Variants of a minibinder against a DUF2442 domain-containing protein

The target is a DUF2442 domain-containing protein from Actinomycetota.

Target sequence, possibly a single domain of the protein: MQIEVRIITRDYELGLRLFDTRRFPSRYPKAVPGEAVVSSQSLTENEESMEWTEIIDLVVDFDENCSVEMFANWLYGKLTVKPDDVYSLTIAGTTVEFDEAEIAHAVEEGLKR

Starting binder sequence: GLEEILEELKRLVRESKGDKLKIFYLMRAYSEEASDKFYKIMDKNYGKLSNEEIIEIAIELLEEAYEEGKLEELN

Modelled complex:
């Protein structure tokens, strides 16, 4: 089952930090914590901002053995390195606060569909 | 070598047509310092630079990184 994640940010190191890489975005699937796979990564400039910001779009595949809690913990940890530079987090079409429990809840709700 | 990498990077930067995100992440793969400088210049001058100016700035930063021995190969 797939969950869409959108991040609006001026933290230009976030994409690199998410995947511990020097090259972002990647064309290849990436395993992430929670028994999940990021199967798609895309990056676009946020044209609606008055400053240089970027939109990171991820498609995340969860299987029957996934841990939503571990995924949410991982994502939360990556976003909060520079929390003031992350403007928006949207999970499965729902914009959420930067809170580990809210991230997990939004993923769980998305997976019920 | 690194000179050949520099020339390929300059070619790719010109092909980007001033796309700041494409240029930034291209530079980031080969030099953290050059990409950081590029980001800061683009951020300070948001909305004020032509595509040609963006390309020229990126090329100058790549040449500087090469001269300083800070240009790396992709792994």
């Amino acid at each position: 089952m797939q969950i869409e994640v959108r991040i609006i940010t001026r933290d230009y190191e976030l994409g690199l930090r998410l995947f511990d890489t020097r090259r972002f975005p990647s064309r290849y699937p990436k395993a992430v914590p929670g028994e999940a796979v990021v199967s798609s990564q895309s990056l676009t400039e946020n044209e609606e901002s008055m400053e240089w910001t970027e939109i990171i779009d991820l498609v995340v595949d969860f299987d029957e053995n996934c841990s939503v809690e571990m995924f949410a913990n991982w994502l939360y940890g990556k976003l909060t390195v520079k929390p003031d530079d992350v403007y928006s987090l949207t999970i499965a079409g729902t914009t959420v606060e930067f809170d580990e429990a809210e991230i997990a809840h939004a993923v769980e709700e998305g997976l019920k569909r | 070598g690194l000179e050949e990498i520099l020339e390929e990077l300059k070619r790719l930067v010109r092909e980007s047509k001033g796309d700041k995100l494409k240029i930034f992440y291209l530079m980031r793969a080969y030099s953290e310092e050059a990409s950081d400088k590029f980001y800061k210049i683009m951020d300070k001058n948001y909305g004020k630079l032509s595509n040609e100016e963006i390309i020229e700035i990126a090329i100058e930063l790549l040449e500087e990184a090469y001269e300083e021995g800070k240009l790396e190969e992709l792994n």

Every structure and binding outcome described here is a computational prediction, and none comes from an assay.

The first variant changes the starting binder from Y to H at position 39 and Y to P at position 46. With these edits in place, the target is predicted to be engaged less well than by the starting design, which remains the current lead. Binder Y39, in helix 3, hydrogen bonds to the backbone of target R10 and rests against target Y12 and W52. Binder Y46, in a loop, bonds to the backbone of target S49 and covers M50, E51 and W52. The variant has no reliable bound model, so the loss cannot be traced to either site.

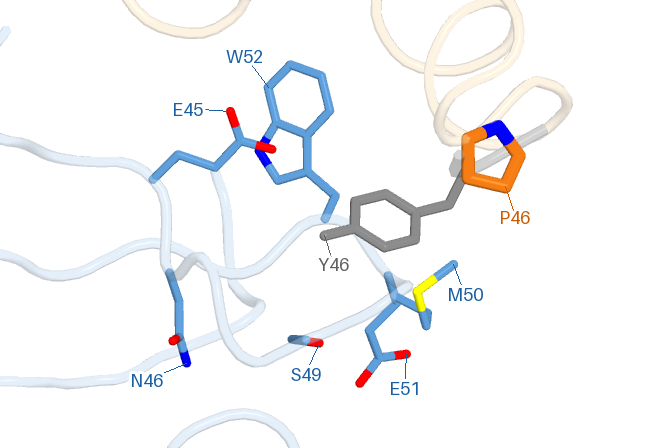
Y to P at position 46 near target S49, M50, E51 and W52, with the old side chain gray, the new one orange and target residues blue. These views use one predicted model apiece and draw its polar contacts as dashes; the text counts only contacts that most of the models share.

The variant with Y to W at position 25 and M to Y at position 42 shows a loss in predicted affinity. Binder Y25, in helix 2, lies against target L16, F24 and L43 and hydrogen bonds to target E54 and the Y12 backbone. Binder M42 touches target W52. Both replacements add bulk, but their placement is uncertain, and the cause of the loss stays open.

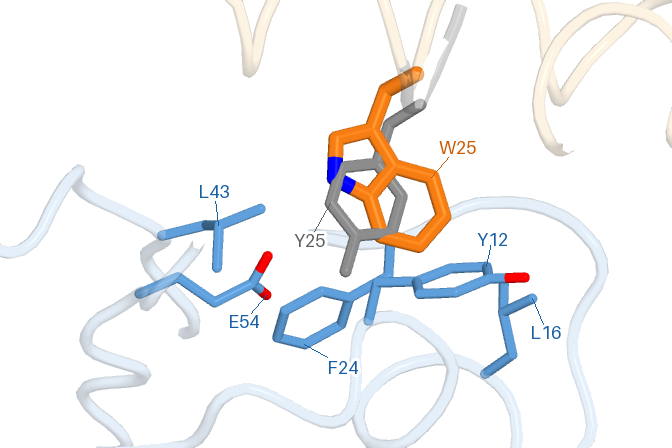
Y to W at position 25, with target Y12, L16, F24, L43 and E54.

As a result of Y to W at position 25 and S to D at position 31, predicted affinity decreases. Binder S31 is a loop residue with no consistent target contact, and the new complex is again unresolved. Tryptophan removes the hydroxyl of binder Y25, but it has not been tried alone and cannot take all the blame.

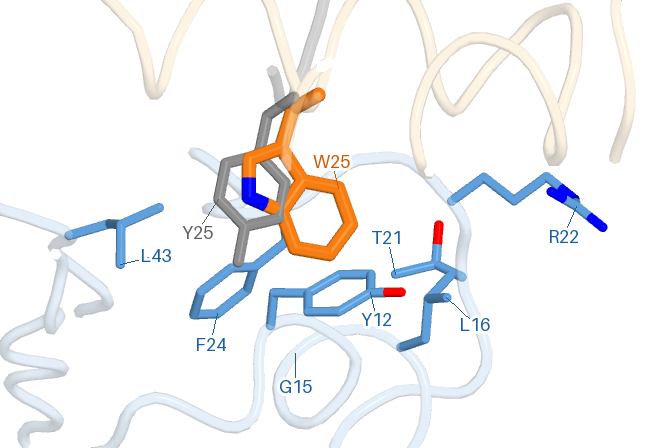
Y to W at position 25, with target G15, L16, R22 and F24.

With L to V at position 21, R to E at position 28 and Y to F at position 46, modelled binding is weaker than for the current lead. Binder L21, in helix 2, nestles among target L43, T44, E45, W52 and E54, while binder R28 forms a salt bridge with target E13. No dependable pose emerges. A shorter side chain at 21, an acid facing an acid at 28 and a missing hydroxyl at 46 could each contribute.

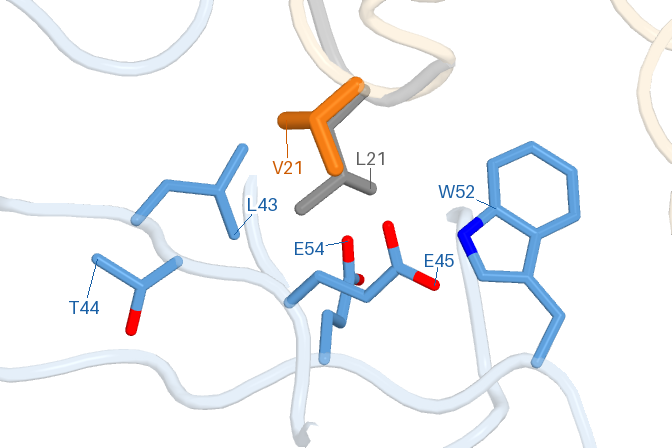
L to V at position 21, laid onto the earlier design's pose beside target L43, E45, W52 and E54.

Pairing Y to F at position 30 with E to K at position 72 gives a loss in computed affinity. Binder Y30 only grazes target R22, whereas binder E72, in a loop, forms a salt bridge with it. The new contacts are unknown, but replacing that attraction with two positive charges is a plausible cost.

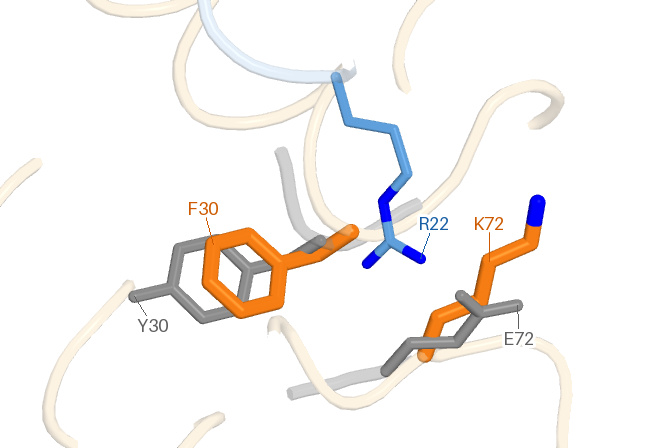
E to K at position 72 and Y to F at position 30, beside target R22.

As a result of E to M at position 32 and Y to H at position 39, predicted affinity increases, and this variant becomes the current lead. Binder E32, in helix 3, sits near the like-charged target E13. Methionine makes no stable contact in its place, so any benefit may come from relieving repulsion. Binder H39 stays against target Y12 and W52 but gives up the bond to R10. Elsewhere, the binder R28 backbone gains a hydrogen bond to target R22, and binder Y46 gains one to target E45. The credit cannot be divided between the edits.

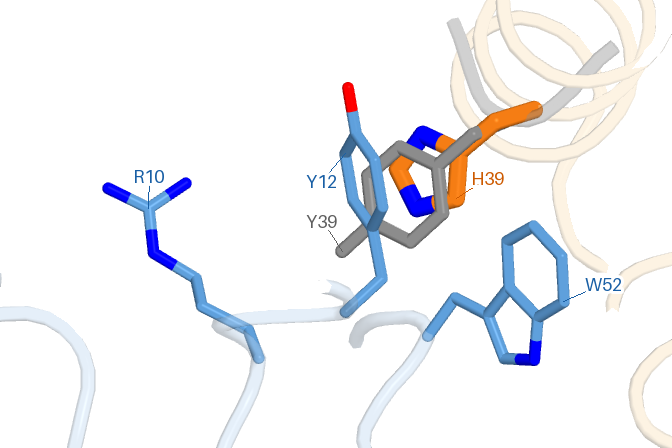
Y to H at position 39, with target R10, Y12 and W52.

With K to H at position 20 and L to A at position 21, the target is predicted to be engaged far less well than by the current lead. Binder K20, in helix 2, pairs with target E45 and leans on W52, next to the patch that binder L21 fills. Histidine is shorter and mostly uncharged, and alanine offers little surface. Both anchors may therefore weaken, although the variant cannot be placed with confidence.

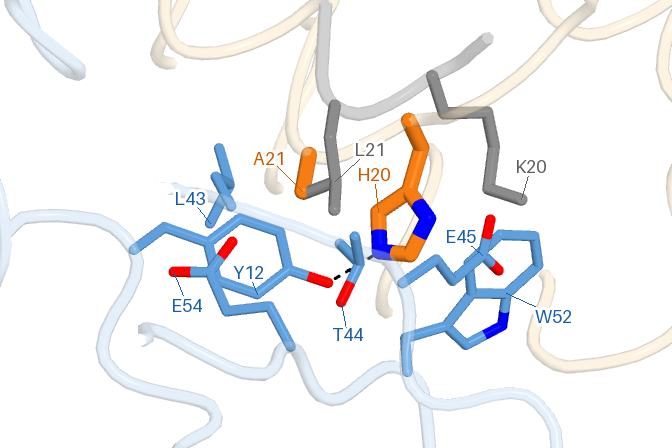
L to A at position 21 and K to H at position 20, with target L43, E45, W52 and E54.

The variant with Y to W at position 25 and L to A at position 74 shows a gain in predicted affinity, and both edits are carried forward. Binder W25 gives up the tyrosine's hydrogen bonds and spreads its larger ring over target G15, L16, R22 and F24. Binder A74, in a loop, keeps the leucine's contact with target R22 and adds a backbone hydrogen bond to R23. Binder M32 now reaches target R22, while binder R28 leaves target L16. Given the earlier losses with tryptophan, its value probably depends on the accompanying residues.

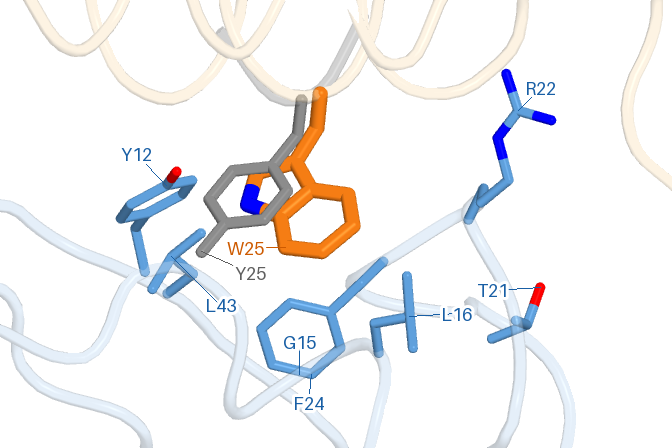
Y to W at position 25, among target Y12, G15, L16, R22 and F24.

After W to F at position 25 and A to P at position 74, predicted affinity falls sharply. Binder F25 touches target L16, F24 and L43 but does not reach G15 or R22. Binder P74 loses both the contact with target R22 and the backbone bond to R23, which it now only brushes. Binder M32 also loses target R22, although binder A29 gains a backbone bond to it. The smaller ring and the constrained proline backbone may together loosen the hold on this target loop.

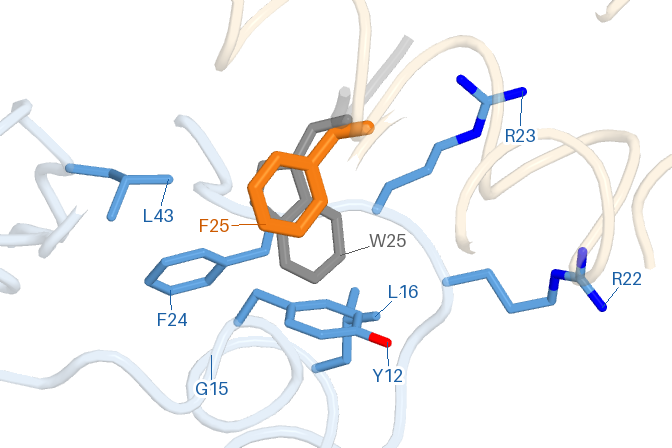
W to F at position 25, with target G15, L16, R22, F24 and L43.

With K to Y at position 20 and M to W at position 32, expected binding is much weaker than for the current lead. Tyrosine cannot reproduce the salt bridge from binder K20 to target E45. Tryptophan may be too bulky where binder M32 now fits against target L16 and R22. There is no trustworthy model of the complex to decide between these explanations.

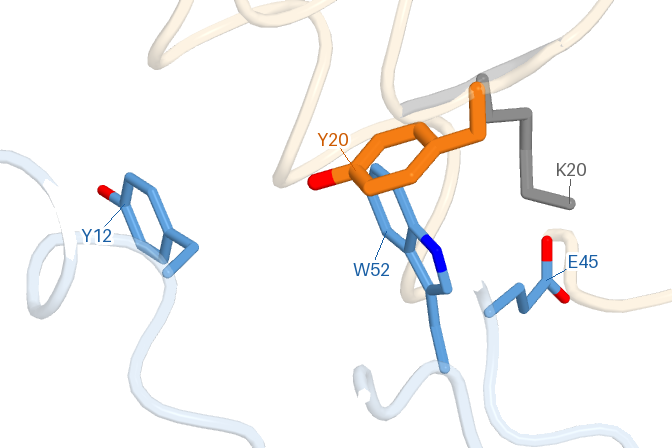
K to Y at position 20, laid onto the earlier design's pose beside target Y12, E45 and W52.

Combining Y to Q at position 30, M to Y at position 32 and D to M at position 36 gives a large loss in computed affinity. Binder Y30 is peripheral, and binder D36 hydrogen bonds to target Y12 despite lying near the acidic E13. The new arrangement is uncertain. Losing that bond may matter, as may putting another rigid ring in place of the flexible binder M32.

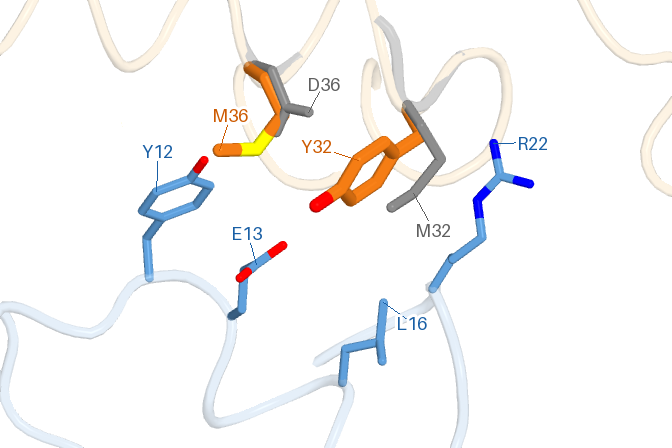
M to Y at position 32 and D to M at position 36, laid onto the earlier design's pose beside target Y12, E13, L16 and R22.

As a result of H to V at position 39 and A to Q at position 74, predicted affinity drops steeply, and no clear binding mode remains. Valine lacks the flat ring that binder H39 presents to target Y12 and W52, and it is less suited to a helix. Glutamine needs more room than binder A74 occupies beside target R22 and R23. Either could be responsible.

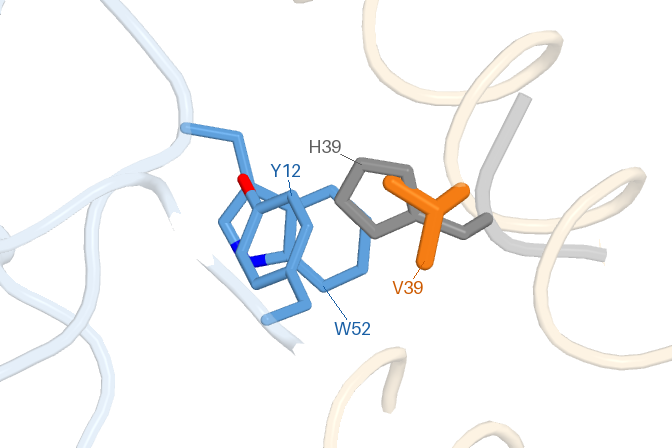
H to V at position 39, with target Y12 and W52.

With H to R at position 39 and Y to P at position 46, the target is predicted to be engaged far more poorly than by the current lead. Arginine brings a long, charged chain to the site facing target Y12 and W52. Proline removes the binder ring that covers target M50, E51 and W52 and bonds to E45. Without a credible pose, the effects cannot be separated.

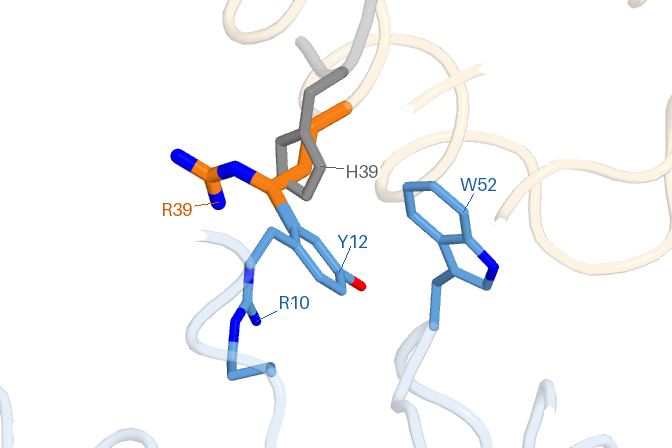
H to R at position 39, with target R10, Y12 and W52.

The variant with A to L at position 29 and S to I at position 31 shows a large loss in modelled affinity. Binder A29, in helix 2, sits against target R23, and binder S31 skims target R22. Larger hydrophobic side chains might crowd these arginines or disturb the turn between the binder's helices, but the complex is too uncertain to show this.

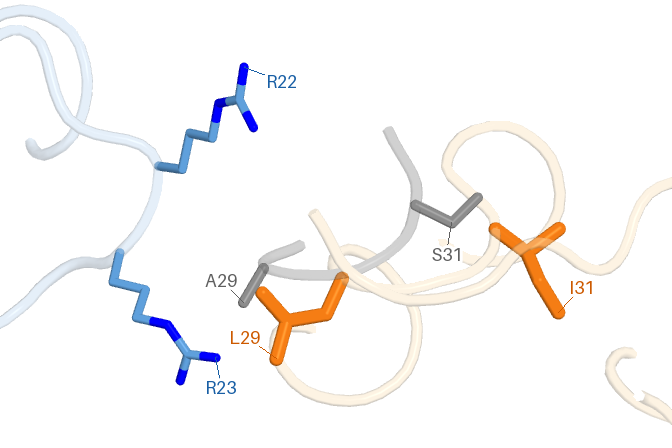
A to L at position 29 and S to I at position 31, with target R22 and R23.

As a result of M to Y at position 42 and Y to P at position 46, predicted affinity rises, making this the current lead. Binder Y42, in helix 3, keeps the methionine's contact with target W52 and adds a hydrogen bond to the M50 backbone. Binder P46 touches only target M50. Binder F24 gains contact with target W52, and the binder K20 backbone bonds to target E45, which now has the acidic binder D19 nearby. Binder R28 and D36 lose their bonds to target E13 and Y12, respectively, and D36 moves clear of the E13 charge. Tyrosine at 42 may compensate for the one removed at 46, which would fit the losses when proline appears without it.

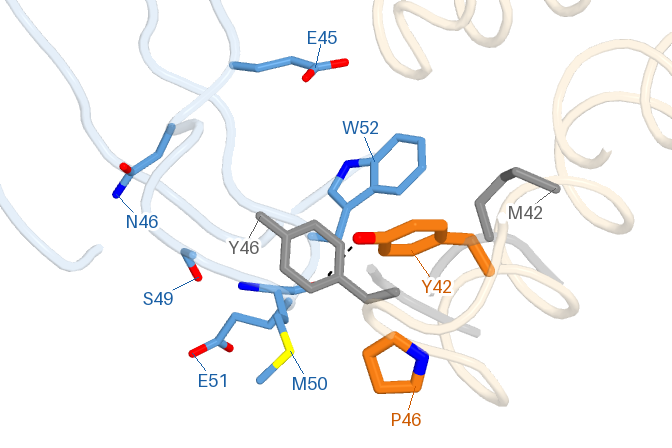
Y to P at position 46 and M to Y at position 42, with target E45, M50, E51 and W52.

With D to P at position 19, L to I at position 21 and K to E at position 44, the target is predicted to be engaged better than by the current lead, and all three edits are kept. Binder P19, in a loop, removes the negative charge near target E45 and touches E47. Binder I21 retains the leucine's contacts with target L43, E45, W52 and E54 and adds T53. Binder position 44 has no lasting contact before or after. The backbones of binder I21 and K22 now bond to target E45, binder K20 bonds to the target S49 backbone, and binder W25 bonds to target E54. Binder W25 and P46 let go of target R22 and M50, respectively. Reduced repulsion may allow the start of helix 2 to settle onto target E45, though no edit is isolated.

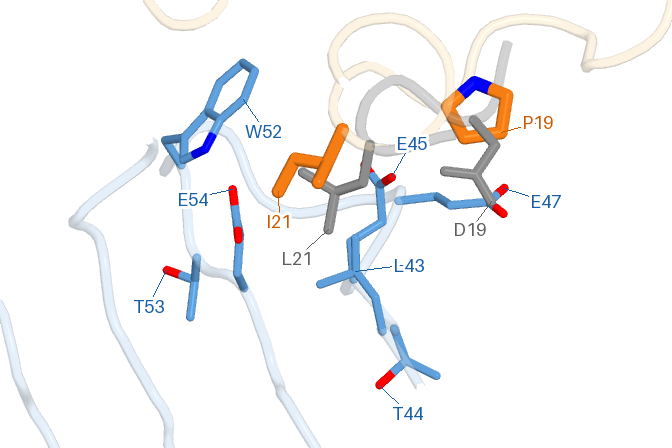
L to I at position 21 and D to P at position 19, with target L43, E45, E47, W52 and T53.

The variant with K to N at position 20 and H to Y at position 39 shows a large loss in predicted affinity and has no well-defined pose. Binder K20 pairs with target E45, bonds to the S49 and E51 backbones and lies along W52. Asparagine has neither its charge nor its reach, making it a likely cause. Tyrosine fits at binder position 39 in the starting design, but may suit the present interface less well than histidine.

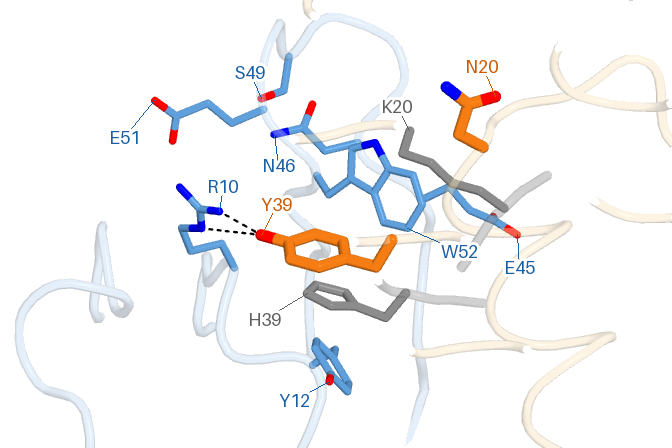
K to N at position 20 and H to Y at position 39, with target Y12, E45, S49, E51 and W52.

The best design overall is the one that adds P19, I21 and E44 to the earlier binder edits M32, H39, W25, A74, Y42 and P46. Its predicted binding is far better than that of the starting design, and its interface is modelled with confidence.

Final binder sequence: GLEEILEELKRLVRESKGPKIKIFWLMRAYSMEASDKFHKIYDENPGKLSNEEIIEIAIELLEEAYEEGKLEEAN

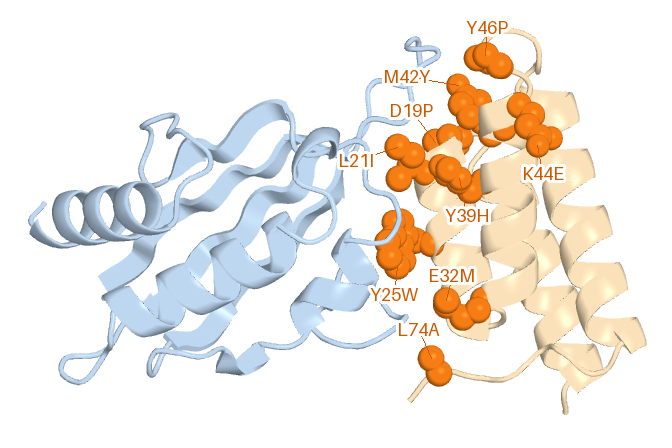
The whole final complex, with the target pale blue, the binder pale orange and side chains that differ from the start as orange spheres.

The predictions favor a binder that grips target E45 and surrounds target W52. At the start of helix 2, that means an uncharged proline at 19, lysine at 20, a substantial aliphatic side chain such as isoleucine at 21, and backbone groups free to hydrogen bond. Binder F24, F38, H39 and Y42 supply rings around target W52, with binder F24 and H39 also meeting target Y12. Across target L16, R22, R23 and F24, the favored binder residues are tryptophan at 25, flexible methionine at 32, glutamate at 72 and a small alanine at 74.

The predictions argue against acids at binder positions 19 and 32, which face target glutamates. They also disfavor variants that replace binder K20, shrink 21, reverse the charge at 72, enlarge 29 and 31, or put an aromatic ring at 32, valine or arginine at 39, or proline or glutamine at 74. All of these preferences are inferred from combined edits. Binder W25, H39, Y42 and P46 each appear in losing variants as well as in the best design, so the predictions favor keeping them together with the residues that accompany them there.